# Reading a nanobody interface, substitution by substitution

The target is a bacterial CoA-binding domain-containing protein.

Target sequence: MQTETSSFIAILGISDNEDRYSYKAYKKLLENGYKNLIGITPKNISLPAIETVKTLAEIKKPIHTLTIYLSHDKLDDLTESIIKLSPKRIIFNPGTENEKLIKKVTSHNIEIIRGCTLVLLSTDQF

Starting nanobody, numbered sequentially along the chain: EVQLVESGGGLVQAGGSLRLSCAASGFTDDPYFDGWYRQAPGKQRVVVASIMFDGFTVHANSVKGRFTISRDNAKNTVYLQMNSLKPEDTAVYYCARITFGRHLDYESWGQGTQVTVSS

This is the structural model for those sequences.
Amino acid sequence: MQTETSSFIAILGISDNEDRYSYKAYKKLLENGYKNLIGITPKNISLPAIETVKTLAEIKKPIHTLTIYLSHDKLDDLTESIIKLSPKRIIFNPGTENEKLIKKVTSHNIEIIRGCTLVLLSTDQF
Amino acid sequence: EVQLVESGGGLVQAGGSLRLSCAASGFTDDPYFDGWYRQAPGKQRVVVASIMFDGFTVHANSVKGRFTISRDNAKNTVYLQMNSLKPEDTAVYYCARITFGRHLDYESWGQGTQVTVSS
Repeated sequence: MQTETSSFIAILGISDNEDRYSYKAYKKLLENGYKNLIGITPKNISLPAIETVKTLAEIKKPIHTLTIYLSHDKLDDLTESIIKLSPKRIIFNPGTENEKLIKKVTSHNIEIIRGCTLVLLSTDQF
Repeated sequence: EVQLVESGGGLVQAGGSLRLSCAASGFTDDPYFDGWYRQAPGKQRVVVASIMFDGFTVHANSVKGRFTISRDNAKNTVYLQMNSLKPEDTAVYYCARITFGRHLDYESWGQGTQVTVSS
């Protein structure tokens, strides 16, 4: 059961550093036909085929999947914003698992996956 | 720095089973996940299964129901139980650990173990 390629995908912690898995995930999403990508980073970066914003609150599109690439300790301040975004699901990549946030989003009927976005894409299970 | 050593490969008849082991040694404080990958002759290396630090697993569709990844934390060892083997499972199998470091992400790979499934 794969996510439709027309779905909006948000990457929290997008990086322009090719050695980062958030960058690799962005590239893999494009390779798999996901064209509606939004990256969130406080940095001024420019990457092809992805809109970047500085905060979650700037996202105006209904997000199907939020994939998180911020360390777990940086997520406490973002919990309210993530709930307001109300994605259909959240992928917690390794090192991003915040148990308080997971409990809260689960209570708001947001699906969570503790996994690696690259692996899900590579196995056609995204 | 983590070092990975695979074992358990070999020759087996179709329908048979093998259990691969991946012993990890060395040290890291950084978050990581482990996985099994395979490379058939003339083809690219592809993921077979992954296991996250918290035990969550993902298996490639081609092996679901036949292969199971697991981990023994006390032995720092990752396993791949392979059942109902088919000739198309013939490949060199590699284990890898993907580490999310503070400043960069990196991969540690084993040397590989040959699995050959005869019809």

All structures here are computed, so every effect on binding is a prediction rather than a measurement.

## Trial 1: Binder positions 31 and 52

Problem: In the starting design, our first reference, Pro31 in CDR1 rests on target Gly95, and Met52 in CDR2 lies against target Gly115 and Cys116. Do leucine in place of Pro31 and histidine in place of Met52 damage binding?

Solution: They do; predicted binding suffers badly, and the reference stays. No reliable bound arrangement emerges. Glycines leave the target's backbone exposed, and the new side chains may fit that surface poorly, though either could be responsible.

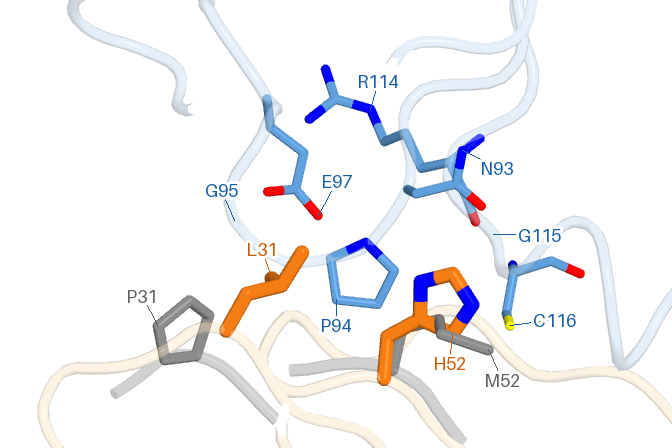
Leucine in place of Pro31 and histidine in place of Met52, overlaid on the reference pose near target Gly95, Gly115 and Cys116, with old side chains gray, new ones orange and target residues blue. These views use one predicted model apiece and draw its polar contacts as dashes; the discussion ignores those that don't recur across predictions.

## Trial 2: Binder position 103

Problem: His103 in CDR3 hydrogen-bonds through its backbone to target Arg20. If I introduce aspartate in place of His103, does binding go down?

Solution: No, predicted binding goes up sharply, and this variant becomes the reference. Asp103 only grazes target Arg20, so direct contacts don't explain the gain. A negative charge near the positive arginine may help at a distance.

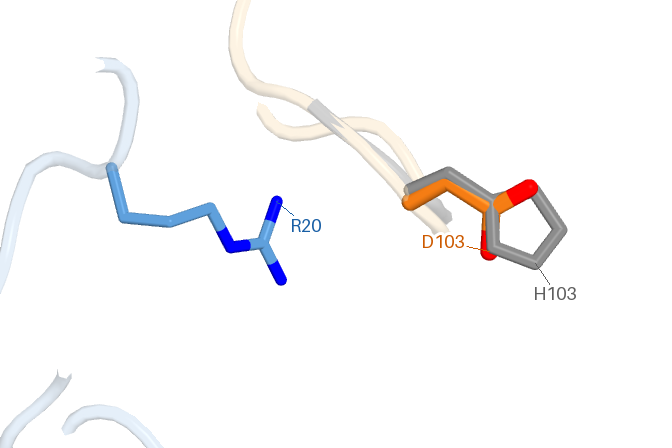
Aspartate in place of His103, beside target Arg20.

## Trial 3: Binder positions 33 and 50

Problem: Phe33 in CDR1 touches target Cys116 and Val119, and Ser50 in CDR2 meets the same valine. What do aspartate in place of Phe33 and valine in place of Ser50 mean for target engagement?

Solution: Probably much weaker engagement, so neither is kept. The complex cannot be modelled with confidence. Putting a charge where an aromatic ring covered a nonpolar patch is a likely cost, and the branched valine may add crowding.

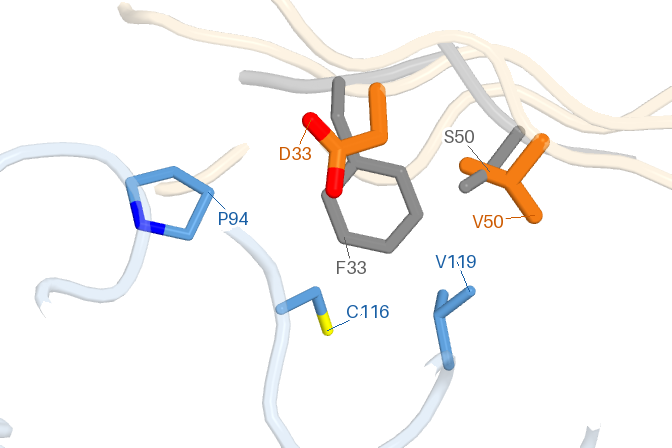
Aspartate in place of Phe33 and valine in place of Ser50, with target Pro94, Cys116 and Val119.

## Trial 4: Binder positions 54 and 59

Problem: In CDR2, Asp54 brushes target Arg114, and the backbone of His59 hydrogen-bonds to target Gln125. Do asparagine in place of Asp54 and tyrosine in place of His59 harm binding?

Solution: They do; modelled binding suffers, and the reference stands. Both contacts persist, leaving no clear structural explanation. Removing a negative charge near target Arg114 might matter, but the pair doesn't isolate that effect.

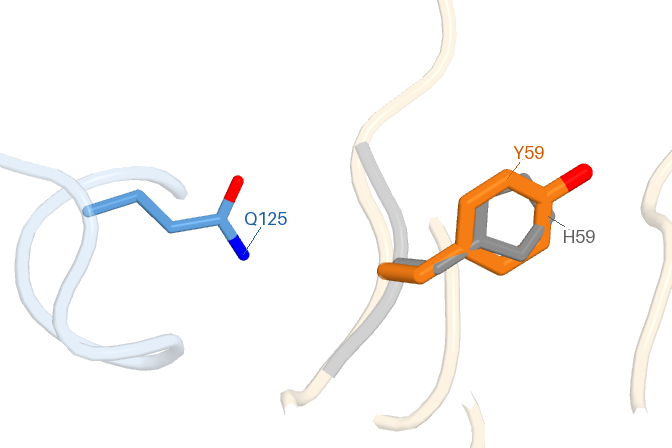
Tyrosine in place of His59, beside target Gln125.

## Trial 5: Binder positions 99 and 104

Problem: In CDR3, Thr99 has no lasting contact with the target, and Leu104 skims target Arg20. With isoleucine in place of Thr99 and serine in place of Leu104, does binding go down?

Solution: No, it is predicted to go up, and both substitutions join the reference. Ile99 still makes no consistent contact, while Ser104 lightly touches target Asp19 and Arg20. A small polar residue may suit this charged edge, or isoleucine may steady the loop.

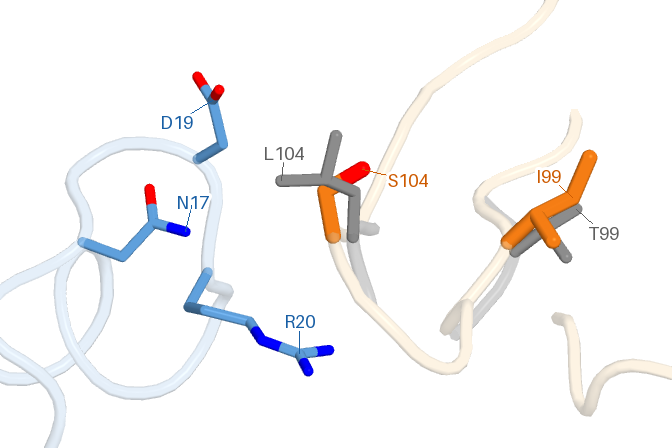
Isoleucine in place of Thr99 and serine in place of Leu104, with target Asn17, Asp19 and Arg20.

## Trial 6: Binder positions 104 and 105

Problem: Binder Ser104 grazes target Asp19 and Arg20. Its neighbor Asp105 nestles against target Arg20 and Tyr21, forming a salt bridge to the arginine, a hydrogen bond to the tyrosine's backbone and a backbone-to-backbone bond with target Asp19. How do phenylalanine in place of Ser104 and asparagine in place of Asp105 affect engagement?

Solution: Expect far weaker engagement; the reference is unchanged. Phe104 brushes target Arg20, and Asn105 retains only its packing against target Tyr21. Binder Gly101 loses its bond to target Arg20, although binder Phe56 gains contact with target Ile113. Losing the charge probably unravels the network, and the bulky ring may contribute.

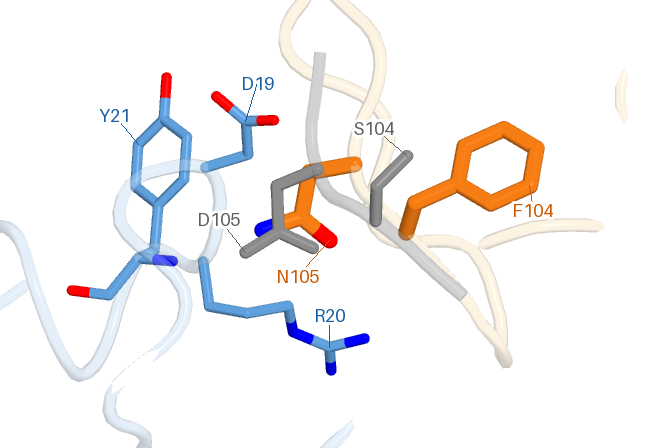
Phenylalanine in place of Ser104 and asparagine in place of Asp105, with target Asp19, Arg20 and Tyr21.

## Trial 7: Binder positions 54 and 105

Problem: Binder Asp54 just reaches target Arg114, while binder Asp105 grips the target's Asp19 to Tyr21 stretch. Do serine in place of Asp54 and glutamate in place of Asp105 damage binding?

Solution: They do; computed binding suffers greatly, and both are dropped. Ser54 has no stable contact. Glu105 keeps the salt bridge and the bond to target Tyr21 but loses the one with target Asp19, and binder Gly101 and Arg102 lose their backbone bonds to target Arg20. Glutamate's extra carbon may displace the loop, though the lost charge at position 54 could also count.

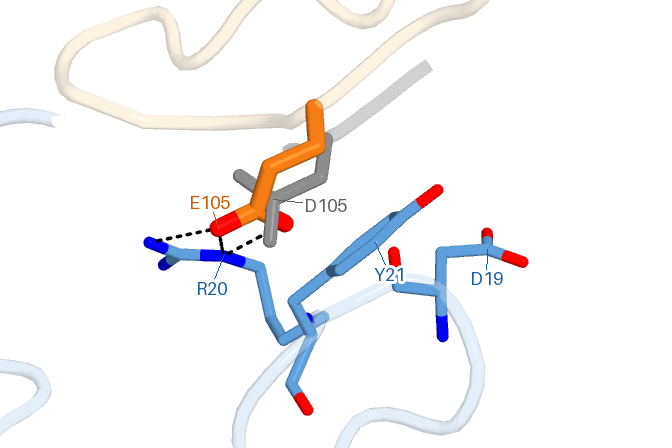
Glutamate in place of Asp105, with target Asp19, Arg20 and Tyr21.

## Trial 8: Binder positions 98 and 100

Problem: Ile98 and Phe100 in CDR3 both press against target Tyr21, and the phenylalanine also meets target Pro94. If I put arginine in place of Ile98 and methionine in place of Phe100, does binding fall?

Solution: Yes, predicted binding drops steeply, so the reference stays. The new residues keep those partners, and binder Tyr106 gains a backbone bond to target Tyr21. However, binder Phe33 leaves target Val119, and binder Asp54 ends up near the similarly charged target Glu97. Accommodating the long side chains may shift the whole nanobody.

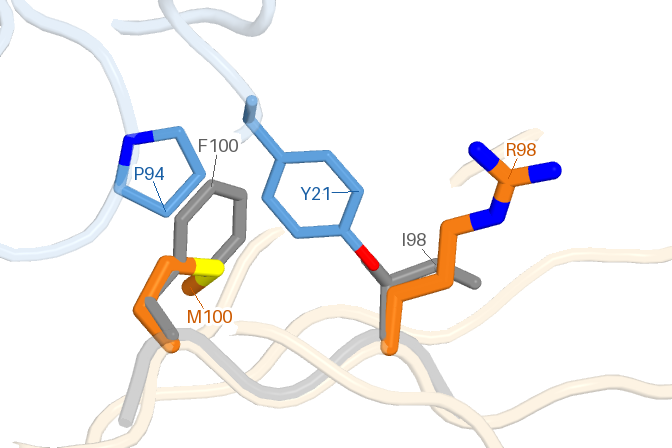
Arginine in place of Ile98 and methionine in place of Phe100, with target Tyr21 and Pro94.

## Trial 9: Binder positions 53 and 59

Problem: In CDR2, Phe53 makes no sustained target contact, while His59 bonds through its backbone to target Gln125. What follows for engagement from glutamate in place of Phe53 and tyrosine in place of His59?

Solution: Probably stronger engagement, making this the new reference. Glu53 finds no regular partner and Tyr59 keeps the backbone bond, so the contacts offer no explanation. The same tyrosine appeared in trial 4's weaker variant, which hints at glutamate as the helpful change without proving it.

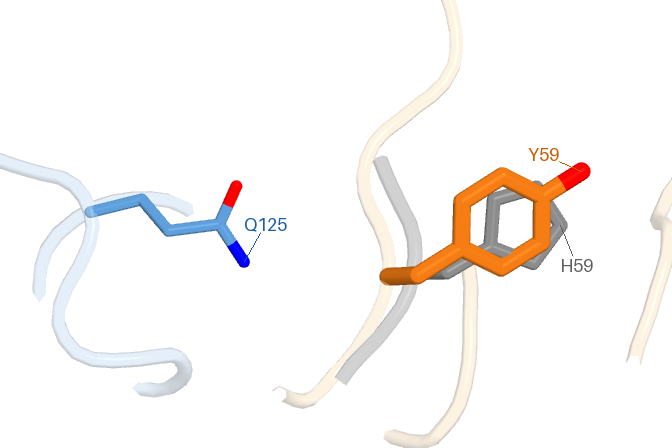
Tyrosine in place of His59, next to target Gln125.

## Trial 10: Binder positions 100 and 107

Problem: In CDR3, Phe100 lies against target Tyr21 and Pro94, while Glu107 hydrogen-bonds to that tyrosine and forms a salt bridge with target Lys24. Do asparagine in place of Phe100 and aspartate in place of Glu107 hurt binding?

Solution: They do; predicted binding suffers severely, and neither is retained. The nanobody's placement becomes uncertain. Asparagine lacks the ring's broad nonpolar face, and aspartate may be too short to reach glutamate's partners.

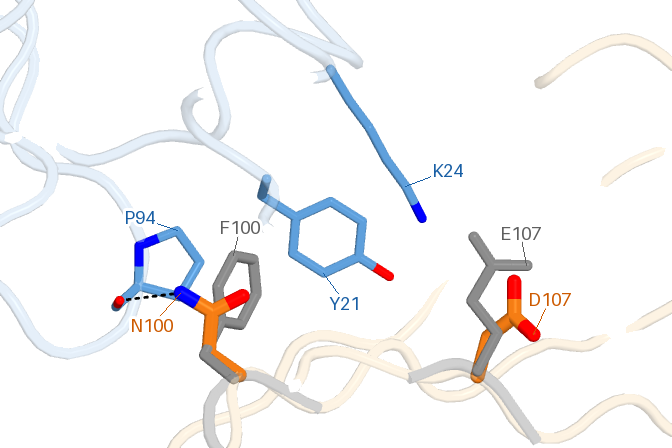
Asparagine in place of Phe100 and aspartate in place of Glu107, with target Tyr21, Lys24 and Pro94.

## Trial 11: Binder positions 59 and 98

Problem: Binder Tyr59 makes the backbone bond to target Gln125, and binder Ile98 leans on target Tyr21. If I introduce histidine in place of Tyr59 and valine in place of Ile98, does binding go down?

Solution: No, modelled binding goes up, and both changes carry forward. The restored His59 keeps its bond, and Val98 still touches target Tyr21. Valine may offer a better-sized nonpolar surface, but the unchanged contacts cannot say which substitution helps.

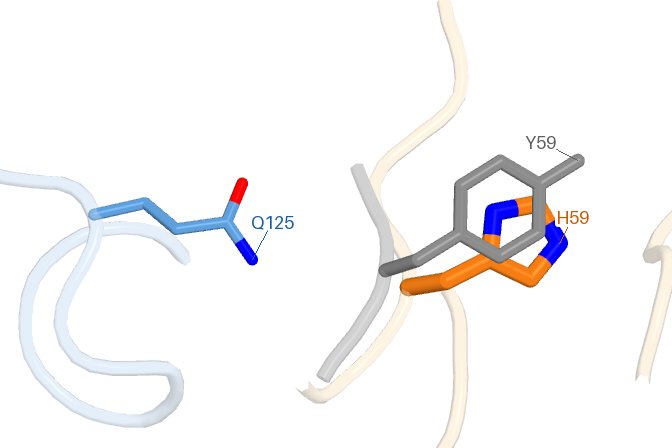
Histidine in place of Tyr59, beside target Gln125.

## Trial 12: Binder positions 31 and 101

Problem: Binder Pro31 now sits against target Pro94 and Gly95, and binder Gly101 bonds through its backbone to target Arg20. What happens to engagement with histidine in place of Pro31 and glutamate in place of Gly101?

Solution: It probably weakens, and the reference holds. His31 touches only target Gly95, Glu101 merely skims target Arg20, and binder Asp105 loses its bond with target Asp19. Proline's rigidity and glycine's freedom may each support a loop shape that the replacements disturb.

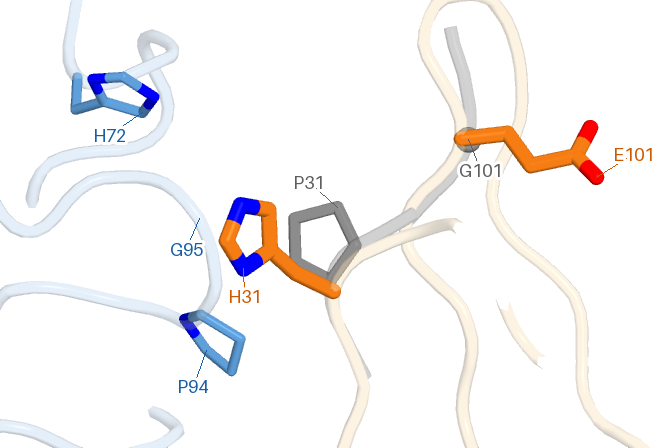
Histidine in place of Pro31 and glutamate in place of Gly101, with target His72, Pro94 and Gly95.

## Trial 13: Binder positions 98 and 105

Problem: Binder Val98 contacts target Tyr21, and binder Asp105 bonds to target Asp19, Arg20 and Tyr21. Do methionine in place of Val98 and proline in place of Asp105 damage binding?

Solution: They do; binding is expected to suffer heavily, and both are set aside. No trustworthy complex is obtained. Proline has neither a carboxylate nor a backbone NH, so it probably cannot sustain aspartate's network, and methionine may be too long for its site.

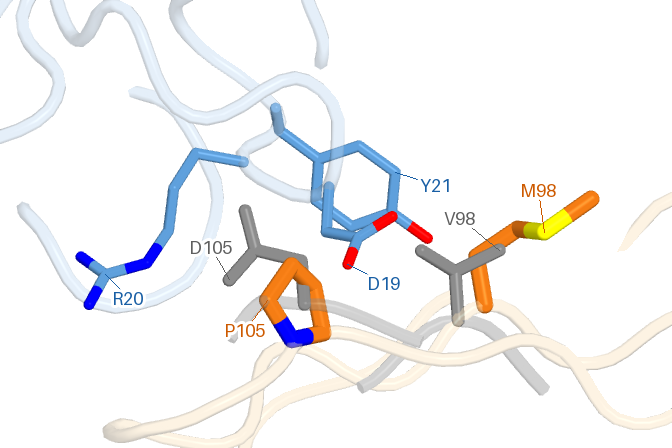
Methionine in place of Val98 and proline in place of Asp105, with target Asp19, Arg20 and Tyr21.

## Trial 14: Binder position 98

Problem: Binder Val98 presents a small nonpolar surface to target Tyr21. With only glutamate in place of Val98, does binding go down?

Solution: Yes, predicted binding drops a long way, so valine stays. Glu98 hydrogen-bonds to target Tyr21, as does the backbone of binder Tyr106, and binder Val47 gains contact with target Ser122. But binder Glu107 loses its links to target Tyr21 and Lys24. The new acid may repel the existing one, and shielding it from water could cost more than the new bonds repay.

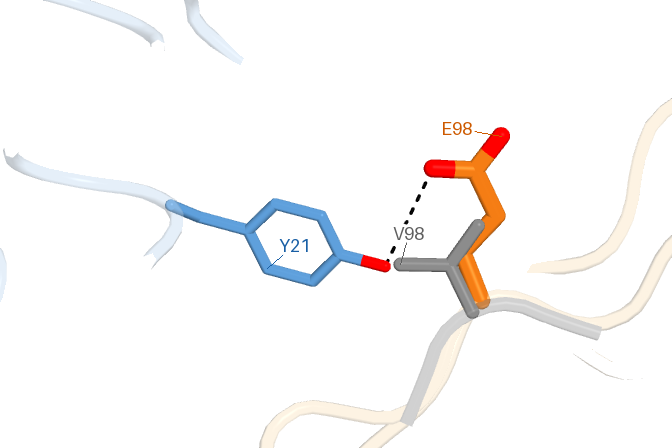
Glutamate in place of Val98, beside target Tyr21.

## Trial 15: Binder positions 50 and 98

Problem: Binder Ser50 abuts target Val119, and binder Val98 meets target Tyr21. What is the consequence for engagement of tyrosine in place of Ser50 and glutamate in place of Val98?

Solution: Probably much weaker engagement, leaving the reference as it is. The bound geometry is unresolved. Glutamate alone was enough for a large predicted loss, and tyrosine fails to rescue it, perhaps adding a clash with target Val119.

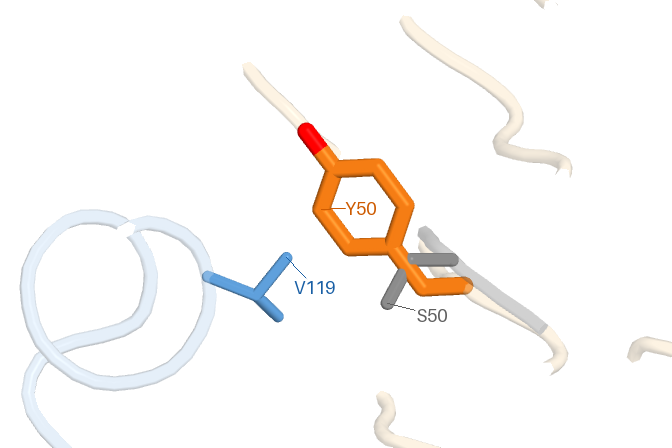
Tyrosine in place of Ser50, beside target Val119.

## Trial 16: Binder positions 100 and 107

Problem: Binder Phe100 spans target Tyr21 and Pro94, and binder Glu107 links target Tyr21 and Lys24. Do leucine in place of Phe100 and tyrosine in place of Glu107 impair binding?

Solution: They do; computed binding suffers badly, and neither is adopted. There is no dependable structure to inspect. Leucine may be a poor stand-in for a flat ring, and neutral tyrosine cannot replace a salt bridge; either could account for the loss.

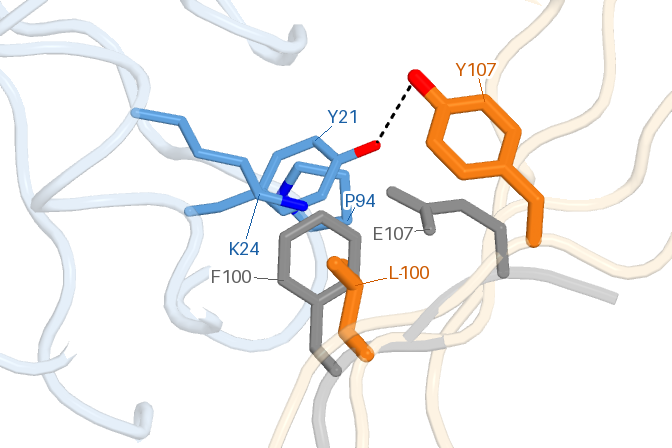
Leucine in place of Phe100 and tyrosine in place of Glu107, with target Tyr21, Lys24 and Pro94.

## What this target wants from a binder

The best design overall comes from trial 11 and is predicted to bind far better than the start, with a confidently modelled interface. It differs by carrying Glu53, Val98, Ile99, Asp103 and Ser104.

Final sequence: EVQLVESGGGLVQAGGSLRLSCAASGFTDDPYFDGWYRQAPGKQRVVVASIMEDGFTVHANSVKGRFTISRDNAKNTVYLQMNSLKPEDTAVYYCARVIFGRDSDYESWGQGTQVTVSS

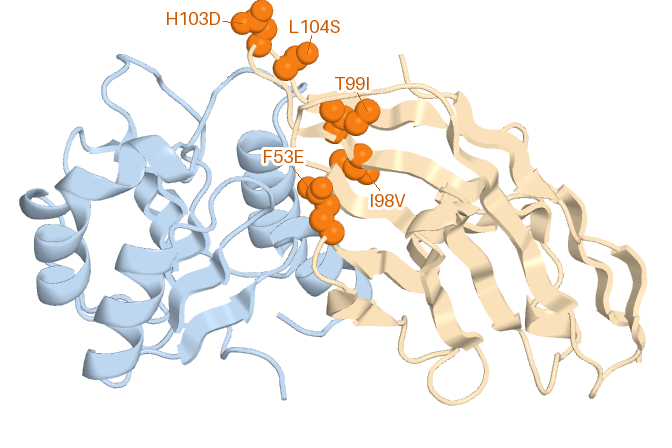
The whole final complex, with the target pale blue, the binder pale orange and side chains that differ from the start as orange spheres.

Around target Asp19, Arg20, Tyr21 and Lys24, the predictions favor precisely placed binder acids: aspartate at 105 and glutamate at 107, supported by the backbones of Gly101 and Arg102. Against target Tyr21 they favor a compact nonpolar side chain at binder position 98 and an aromatic ring at 100.

Across target Pro94, Gly95, Gly115, Cys116 and Val119, they favor keeping the binder's nonpolar Pro31, Phe33 and Met52 and its small Ser50. Binder Phe56 and Val58 extend the packing but were never varied, and position 59 supplies its backbone bond with either histidine or tyrosine.

The predicted gains come mostly from the margins, most clearly from aspartate at binder position 103 near target Arg20. The predictions argue against putting charges into nonpolar contacts, enlarging the small residues at 50 and 101, and neutralizing or resizing the acids at 105 and 107. Most of these lessons rest on paired substitutions; only the benefit of Asp103 and the cost of Glu98 are seen in isolation.